The target is primosomal replication protein N.

Target sequence: MGTNRLSLSGVVKERSALRYTPVGLPALDLVIEHQSVVQEEGVPRKVTMDCKSVCIGTLAAQAQQLAMDEPVDFQGFLAPARNGRGLVFHITLIQRANPAVPD

Starting minibinder sequence: GPELPYDDLYLSEPVAAFFLGFYKAARRRGLRASDPRFDRLFAALAAASPLRGEVERQYRENREELKAYYEVFRAQ

The two are predicted to dock like this:
Amino acid sequence: MGTNRLSLSGVVKERSALRYTPVGLPALDLVIEHQSVVQEEGVPRKVTMDCKSVCIGTLAAQAQQLAMDEPVDFQGFLAPARNGRGLVFHITLIQRANPAVPD
Amino acid sequence: GPELPYDDLYLSEPVAAFFLGFYKAARRRGLRASDPRFDRLFAALAAASPLRGEVERQYRENREELKAYYEVFRAQ
């Protein structure tokens, strides 16, 4: 049994309309825009990417209320996209990156 | 109990409502997803729905996932 946990900071770039599972749970598709500088073998590397994501259930309502320019720390796990092409970040926790930041 | 498919299936609100109604009708009749009467019930409900084309497409393309969702629904 392995570990599947991802922490990723970013801002919401896109949100879809709510969709639903066949049993009625709400699902919200997001695109998260991420930027960071990471160390790899002692070398700094700039990472810029859009991350296809989804929130389901009660978290979907929280995700709907995020501002598009609001920095957020996301946690969750990765799973295959339904079409079999690529990965989707399933968000399970949303935390404000800078709760004291005025905007 | 039954496990959900690893691929999440997300539907528009009207289409999800159709499947929930179908699931309720199937559970009320005591059907398992493997019973041929389950497929026949779907066909009858789809034929009577203004959403026929889309729900038939979903069932054709995602039948095993929709059946897995039903078995979880039924067991609750």
């Amino acid at each position: 049994m392995g570990t599947n946990r991802l922490s990723l900071s970013g801002v919401v770039k896109e949100r879809s309309a709510l969709r639903y599972t066949p049993v009625g749970l709400p699902a919200l598709d997001l695109v998260i825009e991420h930027q960071s500088v990471v160390q790899e073998e002692g070398v700094p590397r700039k990472v810029t990417m859009d991350c296809k994501s989804v929130c389901i259930g009660t978290l979907a309502a929280q995700a709907q209320q995020l501002a598009m320019d609001e920095p957020v720390d996301f946690q969750g796990f990765l799973a295959p996209a339904r079409n079999g092409r690529g990965l989707v970040f399933h968000i399970t926790l949303i935390q404000r990156a800078n709760p004291a930041v005025p905007d | 109990g039954p496990e959900l498919p690893y691929d999440d299936l997300y539907l528009s609100e009207p289409v999800a409502a159709f499947f929930l109604g179908f699931y309720k009708a199937a559970r009320r009749r005591g059907l398992r997803a493997s019973d041929p009467r389950f497929d026949r019930l779907f066909a009858a409900l789809a034929a009577a729905s203004p959403l026929r084309g889309e729900v038939e497409r979903q069932y054709r393309e995602n039948r095993e996932e929709l059946k897995a969702y039903y078995e979880v629904f039924r067991a609750q």

Every structure and binding outcome here is a prediction from a modelled interface, not a measurement.

## Round 1: D7L+L9E

Both mutations fall in a binder loop, where D7 makes a backbone hydrogen bond to target R82 and L9 rests against target P22 and R82. The result is a large predicted loss, and the starting design remains the parent sequence. The variant cannot be placed reliably on the target. A charge may be unwelcome where leucine covered proline, but either mutation could be responsible.

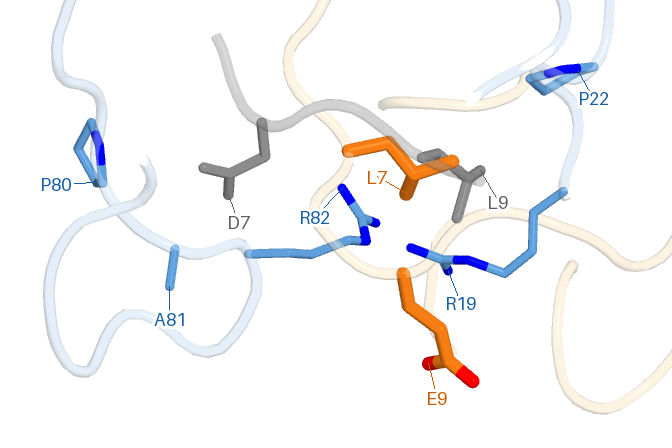
D7L+L9E laid onto the parent sequence's pose, with old side chains gray, new ones orange, and target R19, P22, P80, A81 and R82 blue. Here and below, any dashes link polar atoms that lie close in one sampled model; the text counts only contacts that most of the models share.

## Round 2: L11H

Further along the loop, L11 shares a backbone-to-backbone hydrogen bond with target Y20 and leans on target P22. Histidine gives a predicted loss and is dropped. The binding mode becomes uncertain. Since histidine has the same backbone groups, the likely problem is a polar ring replacing a greasy side chain beside the proline.

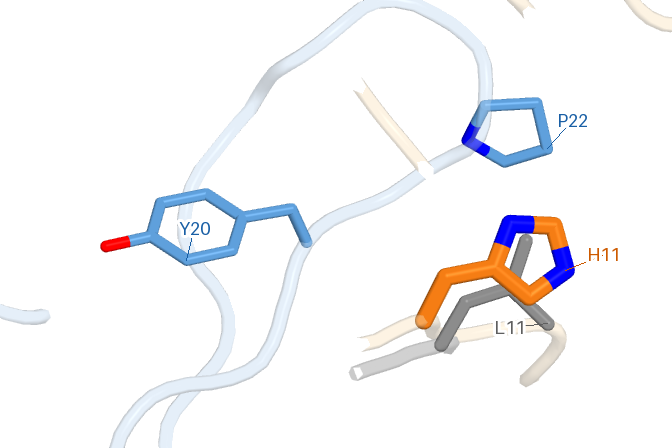
L11H beside target Y20 and P22.

## Round 3: L9F

This time L9, which contacts target P22 and R82, changes alone. Phenylalanine brings a predicted loss, so leucine stays. There is no dependable pose to inspect, but hydrophobicity alone seems insufficient, and the site may prefer leucine's size and shape.

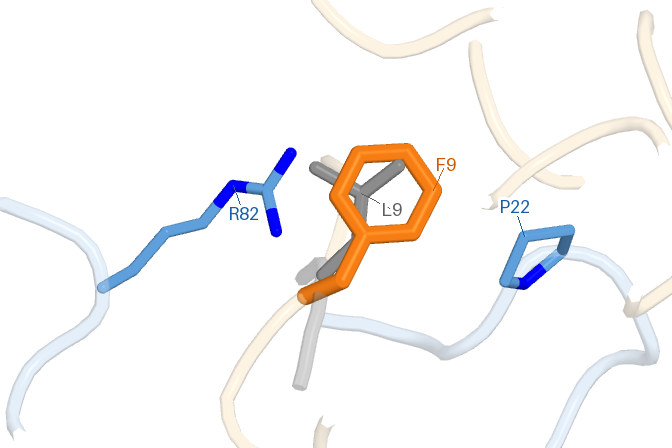
L9F with target P22 and R82.

## Round 4: L9G+L66A

Binder L9 in the loop and L66 in helix 3 both touch target P22. Shortening them together produces a predicted loss, and the parent sequence stands. No convincing complex emerges. Lost cover around the proline and a floppier loop are both plausible causes, though the mutations cannot be separated.

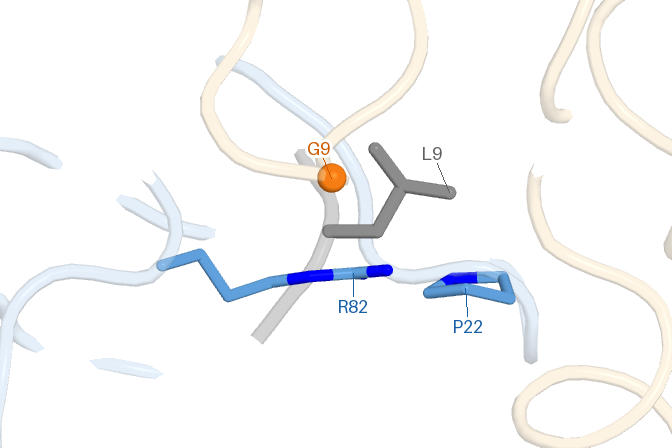
L9G near target P22 and R82.

## Round 5: L20F

In helix 1, L20 only grazes target P22. With phenylalanine, predicted binding is essentially unchanged, and the mutation is not kept. The ring lies against target V23, a contact that apparently offers little net benefit.

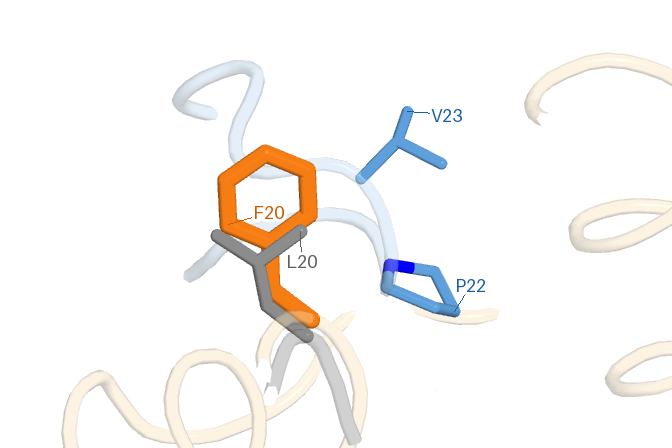
L20F next to target P22 and V23.

## Round 6: D8W+Y23L

Loop residue D8 lightly brushes target R82 and H90, while Y23 in binder helix 1 covers target P22 and V23. A large predicted loss follows, and both mutations are discarded. The variant has no trustworthy placement. Tryptophan might crowd the loop, or leucine might cover the nonpolar patch less well than tyrosine's broad ring.

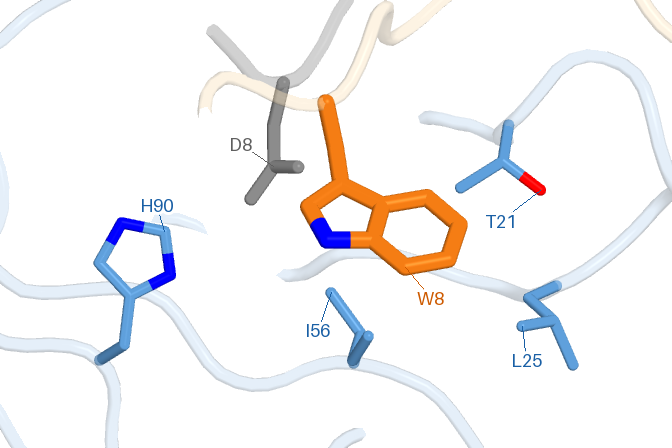
D8W among target T21, L25, I56 and H90.

## Round 7: D7T+E13K

Binder D7 holds target R82 through a backbone hydrogen bond, and E13 in helix 1 lies against target Y20. The pair yields a predicted gain and becomes the parent sequence. T7 hydrogen-bonds to target R82, K13 keeps the contact with target Y20, and binder Y6 picks up a contact with target A79 and a hydrogen bond to target H90. Lysine's long, positively tipped chain may suit the aromatic ring, or the loop may sit better; neither mutation can take the credit alone.

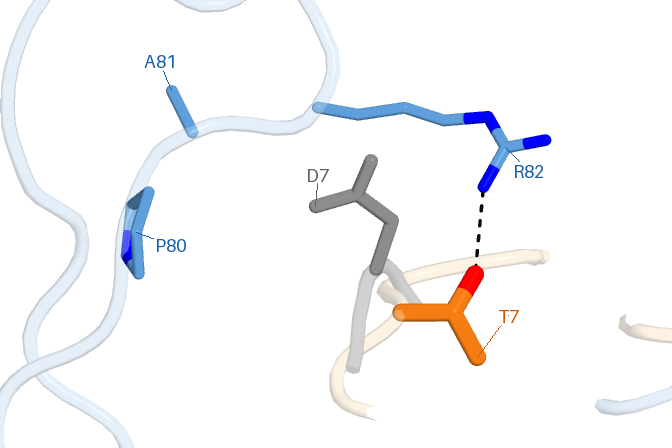
D7T alongside target P80, A81 and R82.

## Round 8: Y6S

Loop residue Y6 now touches target A79, P80 and H90, and hydrogen-bonds to that histidine. Serine delivers a large predicted gain and is carried forward. S6 retains only the contact with target P80. Binder T7 trades its hydrogen bond for packing against target P80 and R82, and binder D8 now bonds to that arginine through its own backbone. Removing the bulky ring probably lets the loop settle, which would outweigh the contacts given up.

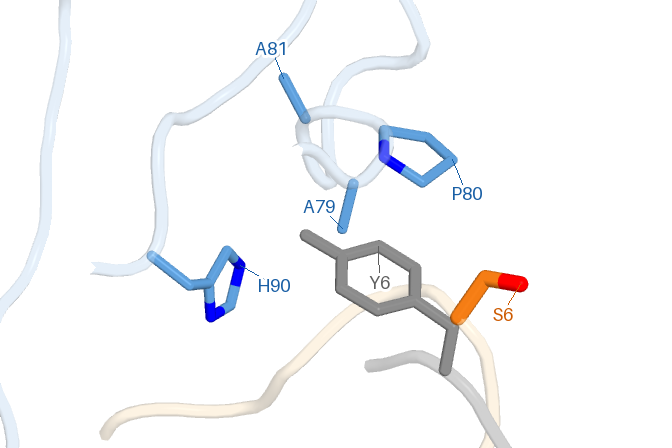
Y6S with target A79, P80, A81 and H90.

## Round 9: F73Y

F73 in helix 3 sits against target V23. Tyrosine leaves the prediction about level, so the parent sequence keeps phenylalanine. The ring still meets the valine, suggesting that the added hydroxyl contributes little.

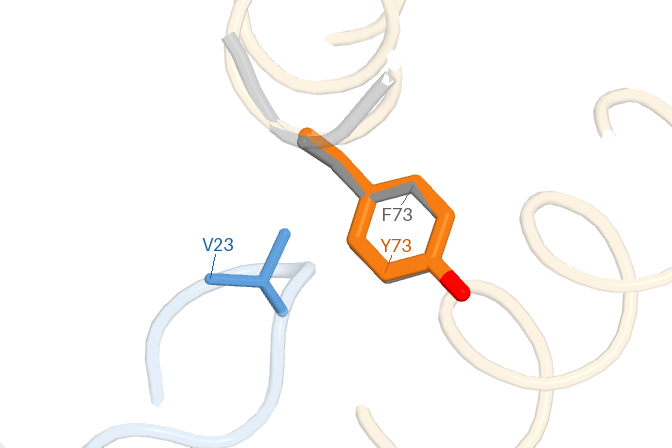
F73Y beside target V23.

## Round 10: K13V

K13 in helix 1 rests on target Y20. Valine causes a large predicted loss and is set aside. It still touches that tyrosine, and binder T7 even regains a hydrogen bond to target R82, so the contacts do not explain the result. Glutamate and lysine are both long and comfortable in helices, whereas short, β-branched valine may unsettle this one.

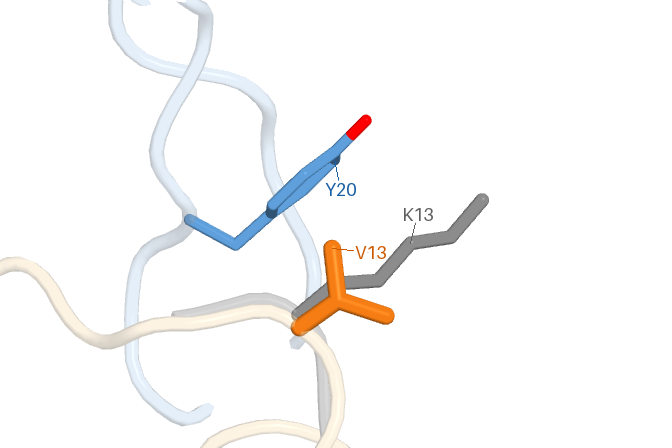
K13V against target Y20.

## Round 11: N62T

From helix 3, N62 hydrogen-bonds to target R82. Threonine makes no appreciable difference to predicted binding and is not adopted. It scarcely reaches the arginine, so the bond looks dispensable, perhaps because binder E65 already supplies a salt bridge there.

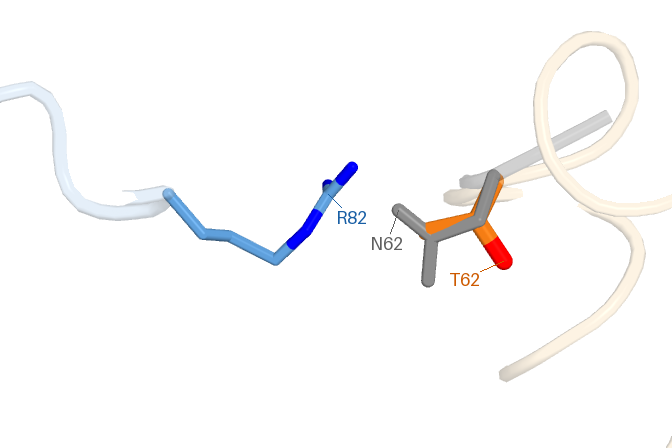
N62T near target R82.

## Round 12: E3V

E3 lies in the loop near the binder's N-terminus, without any lasting target contact. The prediction holds steady with valine, and the parent sequence is retained. V3 also stays clear of the target, which probably explains why losing the charge matters so little.

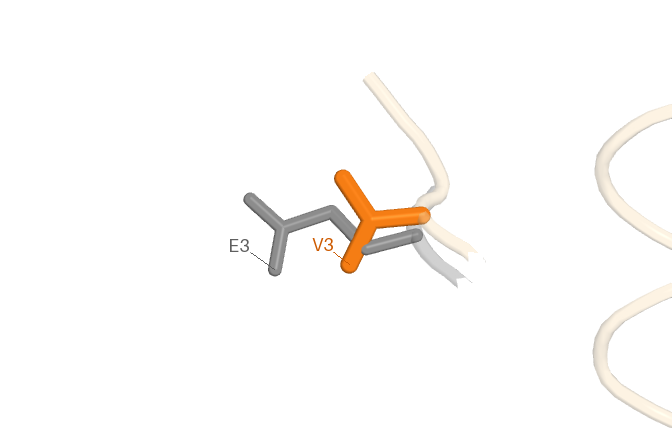
E3V, with no target residue close enough to be drawn.

## Round 13: D8L+F19Y

Loop residue D8 touches target H90 and makes a backbone hydrogen bond to target R82, while F19 in binder helix 1 skims target P22. Together the mutations give a predicted loss, and neither is kept. L8 moves onto target V54 and I56, and Y19 remains marginal. Binder Y10 loses target T21 and I56 and hydrogen-bonds to target D29 instead. Leucine may be competing with Y10 for the hydrophobic strand surface, although F19Y could also contribute.

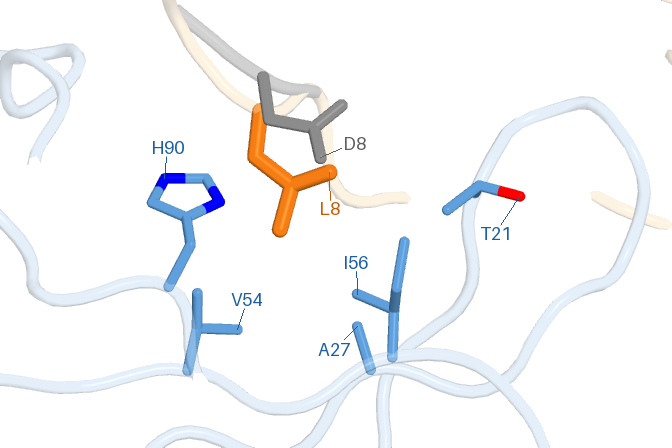
D8L with target T21, A27, V54, I56 and H90.

## Round 14: T7Q+L20V

In the parent sequence, loop residue T7 contacts target P80 and R82, and L20 in helix 1 now meets target V23. The predicted effect is neutral, and the pair is not carried forward. Q7 makes only glancing contact with the arginine, while V20 still reaches the target valine. Both positions seem tolerant, unless opposing effects cancel.

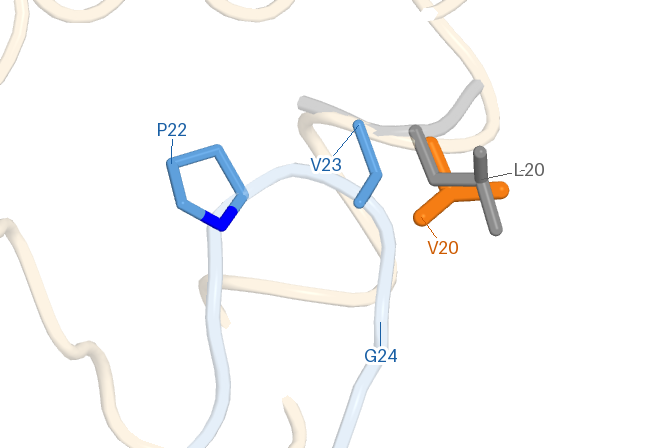
L20V by target P22, V23 and G24.

## Round 15: A16S

A16 in helix 1 sits just within reach of target Y20, T21 and P22. Serine produces a predicted gain and joins the parent sequence. S16 nestles against target Y20 and hydrogen-bonds to the backbone of target T21 and G24. The hydroxyl likely satisfies exposed backbone groups while adding very little bulk.

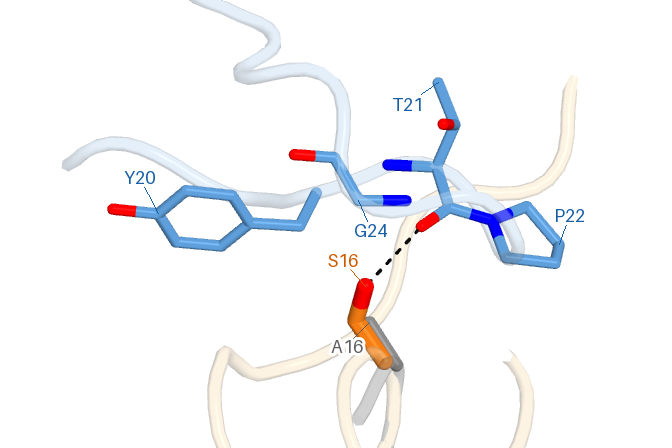
A16S amid target Y20, T21, P22 and G24.

## Round 16: L11E

Loop residue L11 still pairs its backbone with that of target Y20 and lies against target P22. Glutamate leads to a large predicted loss, so leucine remains. The complex can no longer be modelled with confidence. As with histidine, a polar group seems ill suited to this spot, and partly burying a charge would cost more still.

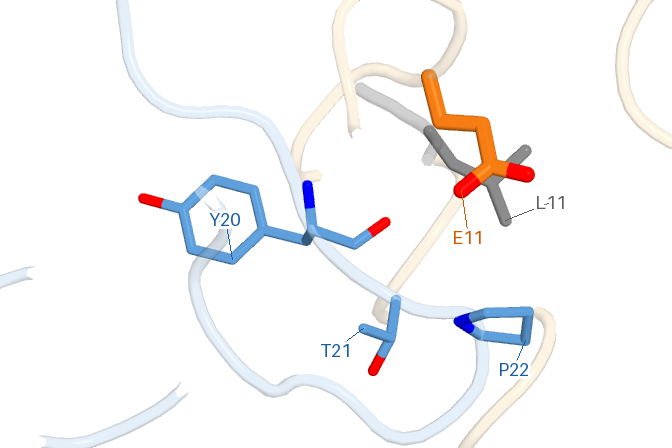
L11E laid onto the parent sequence's pose, with target Y20, T21 and P22.

## The resulting design

The best design carries Y6S+D7T+E13K+A16S, with a confidently modelled interface and a large predicted gain over the start.

Final sequence: GPELPSTDLYLSKPVSAFFLGFYKAARRRGLRASDPRFDRLFAALAAASPLRGEVERQYRENREELKAYYEVFRAQ

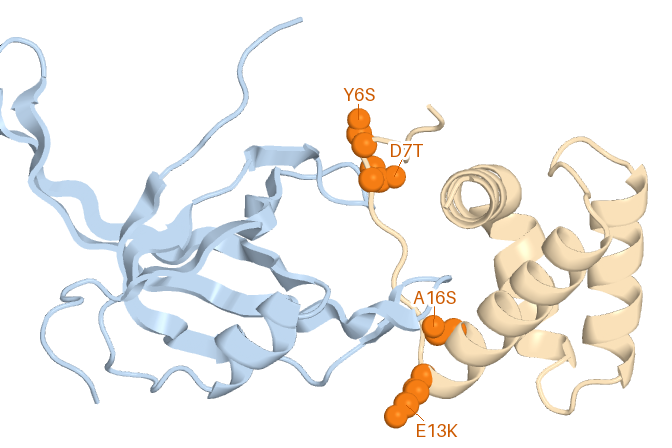
The whole final complex, with the target pale blue, the binder pale orange, and side chains that differ from the start as orange spheres.

## What the target wants

The predictions favor a binder that surrounds target P22 and V23 with leucines and aromatic rings, here L9, L11, L20, Y23, L66, Y69 and F73. Single mutations support leucine most directly at binder positions 9 and 11, while positions 20 and 73 accept related side chains. Next to this cluster, binder L11 pairs with the backbone of target Y20, and binder Y10 spreads across target R19, T21, A27, V54 and I56.

Around that core, the predictions favor small polar residues: serine at binder position 6, beside target P80, and at position 16, where it can bond to the target backbone. Binder position 13 appears to want a long side chain such as lysine against target Y20. Target R82 is met by binder T7, the D8 backbone and an E65 salt bridge, with the N62 hydrogen bond apparently optional.

The substitutions to avoid in the binder are polar or charged residues at 11, bulky rings at 6 or 9, and valine at 13. Large hydrophobic residues at 8, glutamate or glycine at 9, leucine at 7, and smaller side chains at 23 or 66 also accompany predicted losses, though only as parts of paired mutations.